# A two-helix minibinder on a bacterial phosphatase, one replacement at a time

## The target and its site

The target is a protein phosphatase 2C from Burkholderiaceae, and the chain shown may be one domain of a larger protein. Enzymes of this family use metal ions to remove phosphate groups from proteins.

Target sequence: MSWRYIGASVVGTSHSKLELPCQDSSVVVEASGQNDARYLIAIASDGAGSARFAQVGAELTCETAARALTDFLAHSPDGILSIEPQALVEAVRVAIQDRATEGGSSMRDFACTVIGAVVGPEKALYFQIGDGAIVARRSGILECVFWPDGGEYANTTFFITDQDAQAHLQYRIDDRPEELALMTDGLQRLALVFSSKTVHAPFFDSMFAVLRTASVEACDELSGSLAAFLNSEPVNSRTDDDKTLILVSAVREAEV

The site is mostly helical and largely greasy. Target residues Met207, Val210, Leu222, Leu226, Phe203 and Phe229 supply hydrophobic surface, with Pro202 and Pro234 nearby. Charge sits around the edges: Glu217 and Glu221 on one side, Glu233 and Arg238 on the other.

The binder is a 63-residue minibinder, and most of its contacts come from its first helix.

Starting binder sequence: MDDKQKKDVIKFLVKVFQFLLKDDLKKLKKKKKKKKDDTDKKVKKVKKKFPKSLKKLIKEVMS

Predicted complex (target, then binder):
């Protein structure tokens, strides 16, 4: 199994006008498991605007989660079914605490969210703390994996750095998706329709229509195009927040 | 960048900008009341701005 994937994280105008960096981070890696199993790991993190080291927290979250998942999958005969999301969150929290201790600061200074997906040959694991979104297409239907029920409580954001982070961890295992998207909250108004609690399918279909048929070699250039689109004036007129989007499409099998 | 990659890049940018244009027009029509002339002026402005934004972005990506 192989995948086409593109991704970009771009600074929002609210941060660039204050000469602040993008506080989102993301990573996509492929990993090998046992019995020739192949996995895709996609992680994104939104650093809290009030945190001194939000960018570092987001980067460390993505790096640590991807490394821990890669190492786990290399040694696990049961693959995704054996992943313990609580243990993954704890590994990330330990890494952030160690960095905070090293620098004489506290975990609060690294506050960030996390969203992630692990896609295997038959199953996918999704996990999330905070207000990003994960969208998956299965049997032709786009679904937001964890609908933001806290959308009515819009000012409550939970962080992986919070003392009670485990209480806000959402995770789910489903059959492998055909297509997958991860995004930070800067794109929710383009991607979700809150009045009907549905995915804004035309947004995703515009991008997946190209990604489905693009060559694997084109994906780096398409990631650049995605970054340019997210940083364009029409998008920035709709949102001033940092913007992260990862798109994943399974490689179509050869036709007979 | 070979010709196939250029085609994929252009197609991507065209499709995402077409989505934005359709979304903007839908929002203008949904807010339409009885002031058709005012709405028509806003629609014309949006349609004129779209090709300029797309051309600028294609030039930046292809350079």
């Amino acid at each position: 199994m192989s995948w086409r994937y593109i991704g970009a994280s771009v600074v929002g105008t609210s941060h660039s006008k204050l000469e602040l960096p993008c506080q989102d981070s993301s990573v996509v890696v492929e990993a090998s498991g046992q019995n020739d199993a192949r996995y895709l790991i996609a992680i994104a993190s939104d650093g809290a605007g009030s945190a001194r080291f939000a960018q570092v927290g987001a980067e460390l979250t993505c790096e640590t989660a991807a490394r821990a998942l890669t190492d786990f999958l290399a040694h696990s005969p049961d693959g995704i079914l054996s992943i313990e999301p609580q243990a993954l969150v704890e590994a990330v929290r330990v890494a952030i605490q160690d960095r905070a201790t090293e620098g004489g600061s506290s975990m609060r200074d690294f506050a960030c969210t996390v969203i992630g997906a692990v896609v295997g040959p038959e199953k996918a694991l999704y996990f999330q703390i905070g207000d990003g979104a994960i969208v998956a297409r299965r049997s032709g239907i786009l679904e937001c994996v964890f609908w933001p029920d806290g959308g009515e409580y819009a000012n409550t954001t939970f962080f992986i750095t919070d003392q009670d982070a485990q209480a806000h961890l959402q995770y789910r295992i489903d059959d492998r998706p055909e297509e997958l998207a991860l995004m930070t909250d800067g794109l929710q108004r383009l991607a979700l329709v809150f009045s009907s609690k549905t995915v804004h399918a035309p947004f995703f279909d515009s991008m997946f229509a190209v990604l489905r048929t693009a060559s694997v070699e084109a994906c780096d250039e398409l990631s650049g195009s995605l970054a340019a689109f997210l940083n364009s004036e029409p998008v920035n007129s709709r949102t001033d927040d940092d913007k992260t989007l990862i798109l994943v499409s399974a490689v179509r099998e050869a036709e007979v | 960048m070979d010709d196939k990659q250029k085609k994929d890049v252009i197609k991507f940018l065209v499709k995402v900008f077409q989505f934005l244009l359709k979304d903007d027009l839908k929002k203008l029509k949904k807010k339409k009341k009885k002031k058709k002339d005012d709405t028509d002026k806003k629609v014309k402005k949006v349609k004129k701005k779209f090709p300029k934004s797309l051309k600028k972005l294609i030039k930046e990506v292809m350079s």

In this design, binder Phe12 reaches into a cluster formed by target Ile6, Met207, Val210, Leu222, Ser225 and Leu226. Farther along helix 1, Val16, Phe17, Phe19 and Leu20 cover the phenylalanines and prolines, while Asp23 and Asp24 pair with Arg238. Helix 2 adds a few contacts, including a salt bridge from Lys49 to Glu233.

Both the structures and the outcomes below are computed, not measured: each complex is predicted, then judged at its interface. Each candidate is compared with the template, the best design so far, and replaces it only if it ranks higher.

## The start of helix 1 and the middle of helix 2

The first candidate changes glutamine 5 to isoleucine on helix 1 and phenylalanine 50 to tyrosine on helix 2. Together they seem to help, with a plain gain in predicted binding, so both enter the template. Gln5 had a side-chain hydrogen bond to the backbone of target Glu217 and touched Ala218. Ile5 gives up that bond and rests against Glu217, Ala218 and Glu221. Phe50 had no lasting contact with the target, whereas Tyr50 meets Pro234. Added nonpolar contact at both places may contribute, but the pair can't be separated here.

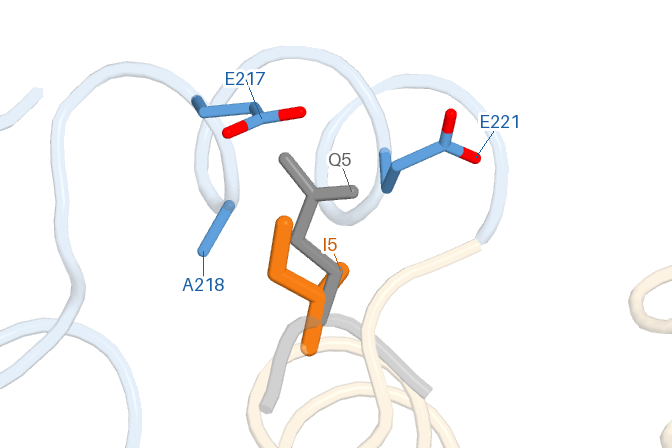
Glutamine 5 to isoleucine beside target Glu217, Ala218 and Glu221; the old side chain is gray, the new one orange and the target blue. Only one of the repeated predictions is pictured each time, with dashes for its possible hydrogen bonds; some don't hold up in repeat predictions, and the text doesn't count them.

## Along the greasy face of helix 1

The next candidate carries phenylalanine 12 to leucine and leucine 20 to phenylalanine. Introduced into the template, the pair produces a plain loss in predicted binding, and the template stays. Leu12 keeps Met207, Val210 and Leu222 but no longer reaches Ile6, Ser225 or Leu226. Phe20 gains Leu190, Phe203 and Val235, yet the hydrogen bond from the binder's backbone at position 20 to Arg238 disappears. The smaller side chain at 12 probably fills its cluster less well, though the share owed to each replacement is unknown.

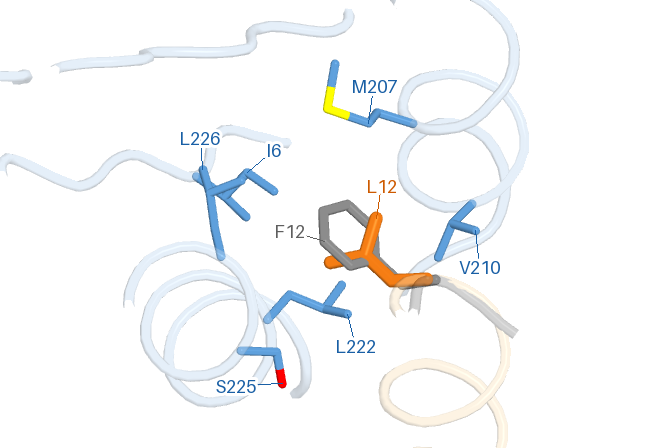
Phenylalanine 12 to leucine, with target Ile6, Met207, Val210, Leu222, Ser225 and Leu226.

Next come phenylalanine 19 to leucine and, on helix 2, leucine 57 to glutamate. What they do to predicted binding is leave it about as it was, and the template is kept. Leu19 still touches Pro202 and Phe203 but loses His200. Glu57 loses the contact Leu57 made with Ala228. Either both changes matter little or their effects cancel; this candidate can't say which.

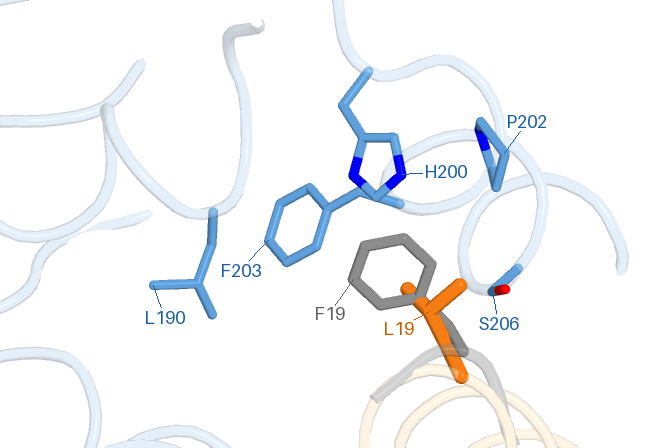
Phenylalanine 19 to leucine, near target Leu190, His200, Pro202, Phe203 and Ser206.

Tyrosine 50 to methionine is tried alone. It seems not to matter for predicted binding, and the template keeps its tyrosine. Both side chains rest against Pro234, and methionine, like tyrosine, can offer it nonpolar surface, which may be why the exchange is neutral.

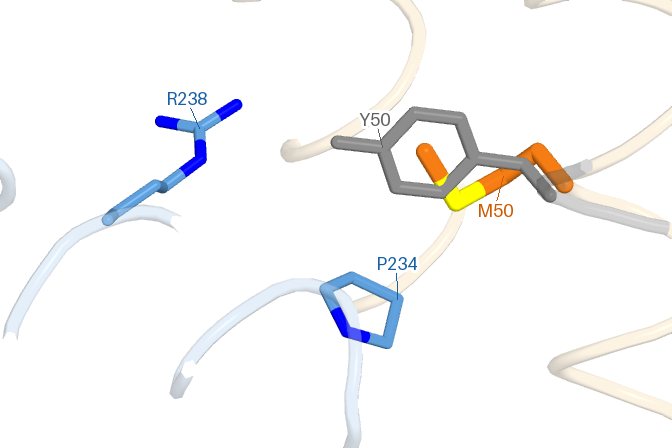
Tyrosine 50 to methionine, with target Pro234 and Arg238.

Valine 16 to serine falls in the middle of helix 1. Introduced into the template, it produces a plain loss in predicted binding and is not carried forward. Val16 touches both Met207 and Phe229; Ser16 keeps only Phe229. A small, polar side chain is likely a poor substitute for valine against such nonpolar neighbors. Leu57 also loses its contact with Ala228 in this model.

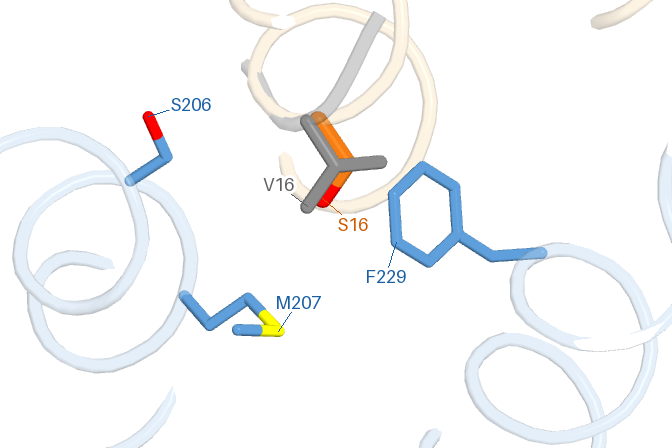
Valine 16 to serine, with target Ser206, Met207 and Phe229.

One turn farther on, leucine 20 to tryptophan is the only change. What it does to predicted binding is weaken it severely, so Leu20 remains. On paper Trp20 touches more of the target, adding Leu190, Phe203 and Val235 to Phe229 and Arg238. It does lose the backbone hydrogen bond to Arg238, as Phe20 did. The bulk of the ring system may suit this spot poorly, but the contacts alone don't account for so large a drop.

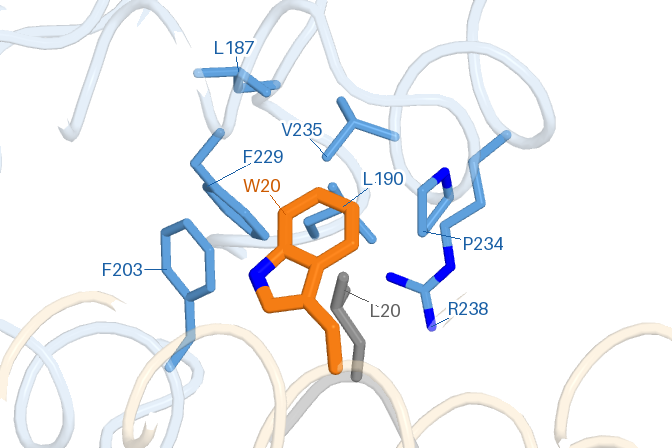
Leucine 20 to tryptophan, among target Leu187, Leu190, Phe203, Phe229, Pro234, Val235 and Arg238.

## Around Phe203 and Ala228

This candidate combines phenylalanine 19 to valine with glutamate 60 to glutamine on helix 2. The pair seems to help, a plain predicted gain, and both become part of the template. Val19 holds on to Pro202 and Phe203 while giving up His200, and Gln60 only just comes near Ala228. Around them, Val16 now meets Phe203, and Leu20 reaches Leu190 and Phe203. Against that, Asp23 loses its salt bridge with Arg238. The smaller side chain at 19 may let its neighbors share Phe203, but the gain can't be assigned to either replacement.

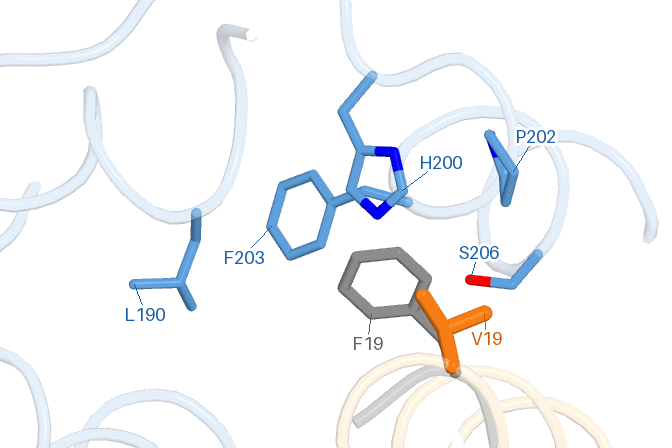
Phenylalanine 19 to valine, near target Leu190, His200, Pro202, Phe203 and Ser206.

Back at the start of helix 1, isoleucine 5 to tyrosine is tested. Introduced into the template, it produces a plain loss in predicted binding, and Ile5 stays. Tyr5 touches the same three target residues, Glu217, Ala218 and Glu221. The only other recorded change is that Asp8 loses Val210, so the contacts explain little; tyrosine's greater size is one possible cause.

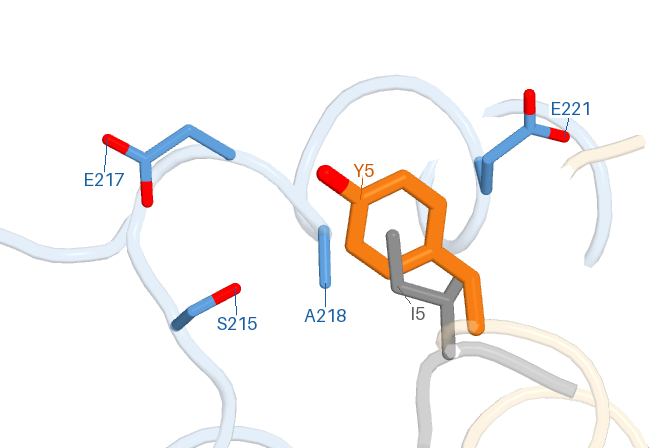
Isoleucine 5 to tyrosine, with target Ser215, Glu217, Ala218 and Glu221.

On helix 2, leucine 57 to valine is a single, modest trim. What it does to predicted binding is strengthen it plainly, and Val57 joins the template. Both side chains touch Ala228, and Ser53 regains a contact with Pro234. A slightly smaller nonpolar group may sit better against the small alanine, though the contacts hardly prove it.

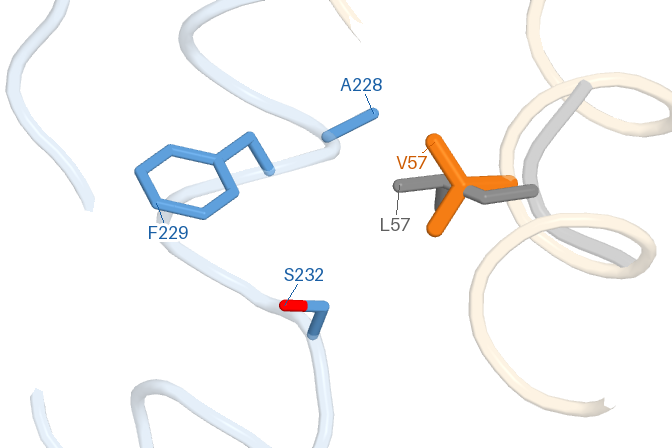
Leucine 57 to valine, with target Ala228, Phe229 and Ser232.

Valine 16 to asparagine returns to the center of helix 1. It seems to hurt predicted binding badly, and the template keeps valine. Asn16 gains a hydrogen bond to Ser206 and still touches Met207 and Phe229, but it loses Phe203, as do Val19 and Leu20. A polar amide in this greasy setting probably costs more than the new hydrogen bond returns, which agrees with the loss seen for serine.

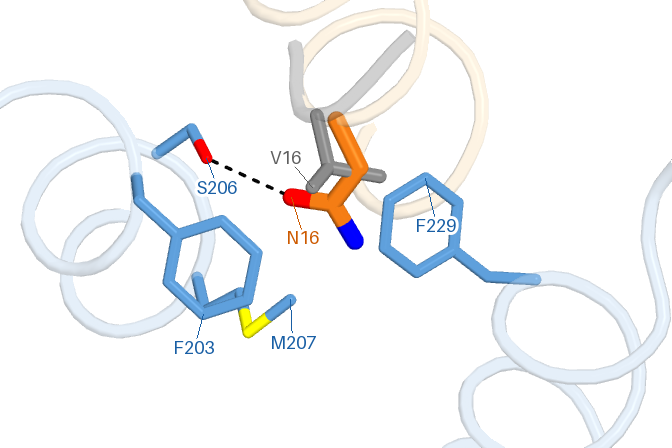
Valine 16 to asparagine, with target Phe203, Ser206, Met207 and Phe229.

## The charged and polar edges

Here isoleucine 5 to valine comes with lysine 27 to glutamine near the end of helix 1. Introduced into the template, the two produce no net change in predicted binding, and neither is kept. Val5 still touches Ala218 and Glu221 but drops Glu217. Lys27 lies close to Arg238, a like charge; Gln27 removes that repulsion but makes no lasting contact of its own. Any relief is evidently too small, or too well offset, to show.

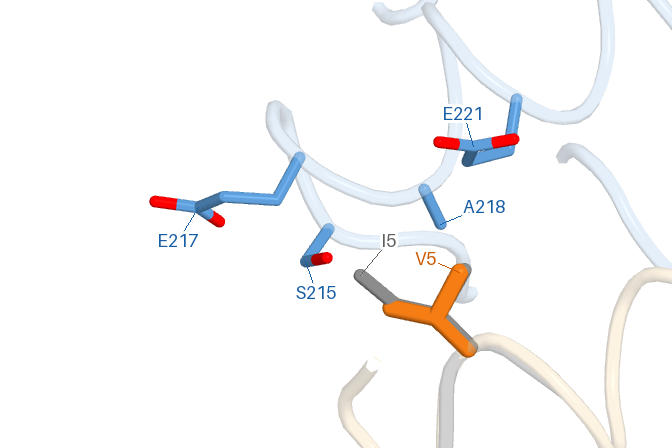
Isoleucine 5 to valine, with target Ser215, Glu217, Ala218 and Glu221.

The same isoleucine 5 to valine now appears with serine 53 to glutamate on helix 2. What the pair does to predicted binding is leave it about as it is, and the template stands. Val5 again loses only Glu217. Glu53 keeps Pro234 and adds Glu233, but two negative charges side by side are unlikely to attract, so the extra contact may be worth little.

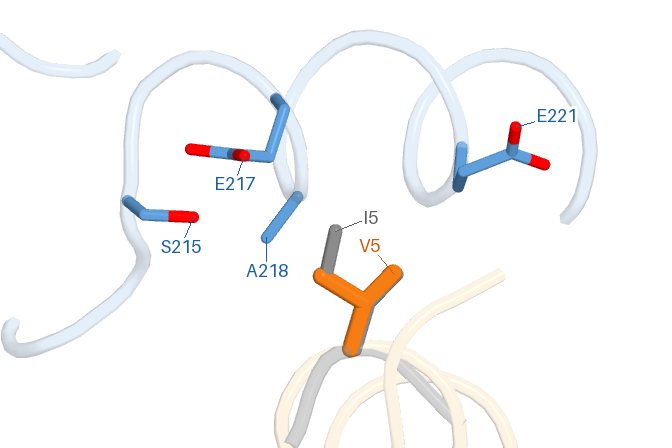
Isoleucine 5 to valine, again with target Ser215, Glu217, Ala218 and Glu221.

Tyrosine 50 to methionine returns, joined by valine 61 to histidine near the end of helix 2. Together they seem to hurt, a plain predicted loss, and the template is unchanged. In the current template Tyr50 also hydrogen-bonds to Arg238, and Met50 keeps Pro234 but not that bond. His61 gains hydrogen bonds to Ser225 and to the backbone of Glu221, where Val61 had only light contact. The new bonds evidently don't make up for the rest, but which replacement does the harm is unclear.

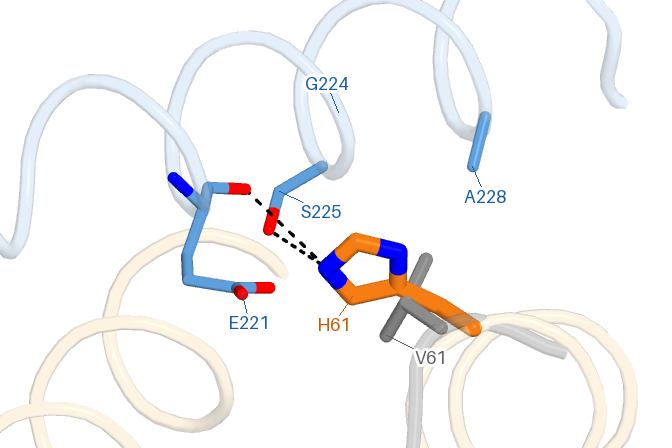
Valine 61 to histidine, with target Glu221, Gly224, Ser225 and Ala228.

## The central cluster and the arginine

Isoleucine 5 to valine appears once more, with phenylalanine 12 to histidine. Introduced into the template, the pair produces a severe loss in predicted binding and is dropped. The model no longer places either side chain reliably against the target, so there are no new contacts to interpret. Valine 5 was harmless in two earlier pairs, so suspicion falls on position 12, where a more polar ring would replace phenylalanine in a nonpolar cluster. That remains an inference.

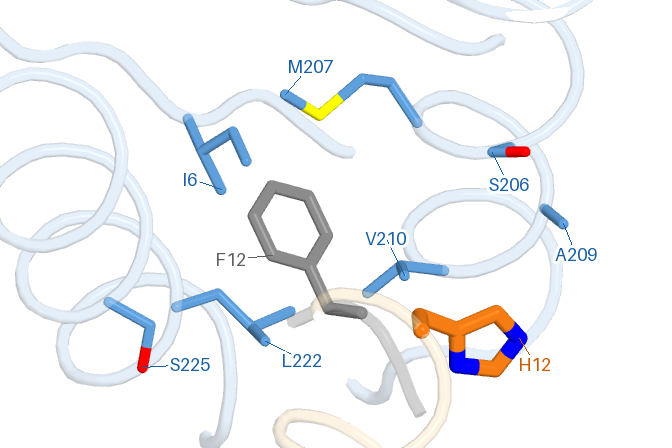
Phenylalanine 12 to histidine, with target Ile6, Ser206, Met207, Ala209, Val210, Leu222 and Ser225.

Aspartate 24 to leucine and valine 61 to phenylalanine arrive together. What they do to predicted binding is weaken it severely, and the template stays as it was. Again neither new side chain is placed reliably. Leucine has no charge with which to keep Asp24's salt bridge to Arg238, which may contribute, but the larger group at 61 could be equally to blame.

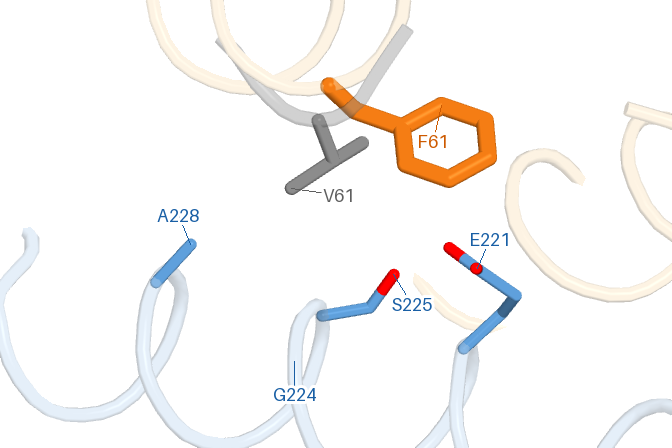
Valine 61 to phenylalanine, with target Glu221, Gly224, Ser225 and Ala228.

## The resulting design

The best design is the template set by leucine 57 to valine. It differs from the start by Ile5, Val19, Tyr50, Val57 and Gln60, and its predicted binding is far better than the starting design's, with a confidently modeled interface.

Final binder sequence: MDDKIKKDVIKFLVKVFQVLLKDDLKKLKKKKKKKKDDTDKKVKKVKKKYPKSLKKVIKQVMS

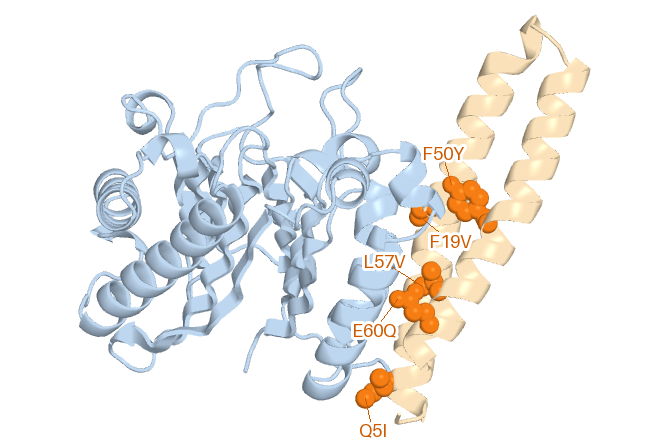
The whole final complex, with the target in pale blue, the binder in pale orange and the side chains that differ from the start as orange spheres.

## What this target wants from a binder

The predictions favor a first helix with a continuous nonpolar face. Position 12 appears to want a large aromatic: phenylalanine fills the cluster around Met207, Val210 and Leu222, and both candidates that change it lose, though each carries a second replacement. Position 16 wants a compact nonpolar side chain, since serine and asparagine each weaken the prediction on their own. Position 20 favors leucine; tryptophan alone is severely worse, and phenylalanine fares poorly in a pair.

Position 5 suits a branched aliphatic residue. Isoleucine arrives with a gain, valine looks equivalent in two pairs, and tyrosine is worse. At position 19, valine belongs to a winning pair and leucine to a neutral one, so a smaller nonpolar group seems acceptable against Pro202 and Phe203.

Helix 2 plays a supporting role. Valine at 57 is the clearest gain there, facing Ala228. Position 50 needs something that can rest on Pro234, and tyrosine or methionine may serve. At the edges, the predictions favor keeping Asp24 opposite Arg238 and Lys49 opposite Glu233, although the first is tested only in a pair and the second not at all.

What to avoid is polarity in the middle of helix 1 and extra bulk at positions 5 and 20. Nor should contacts simply be counted: tryptophan 20 and asparagine 16 both gain interactions and still rank far lower.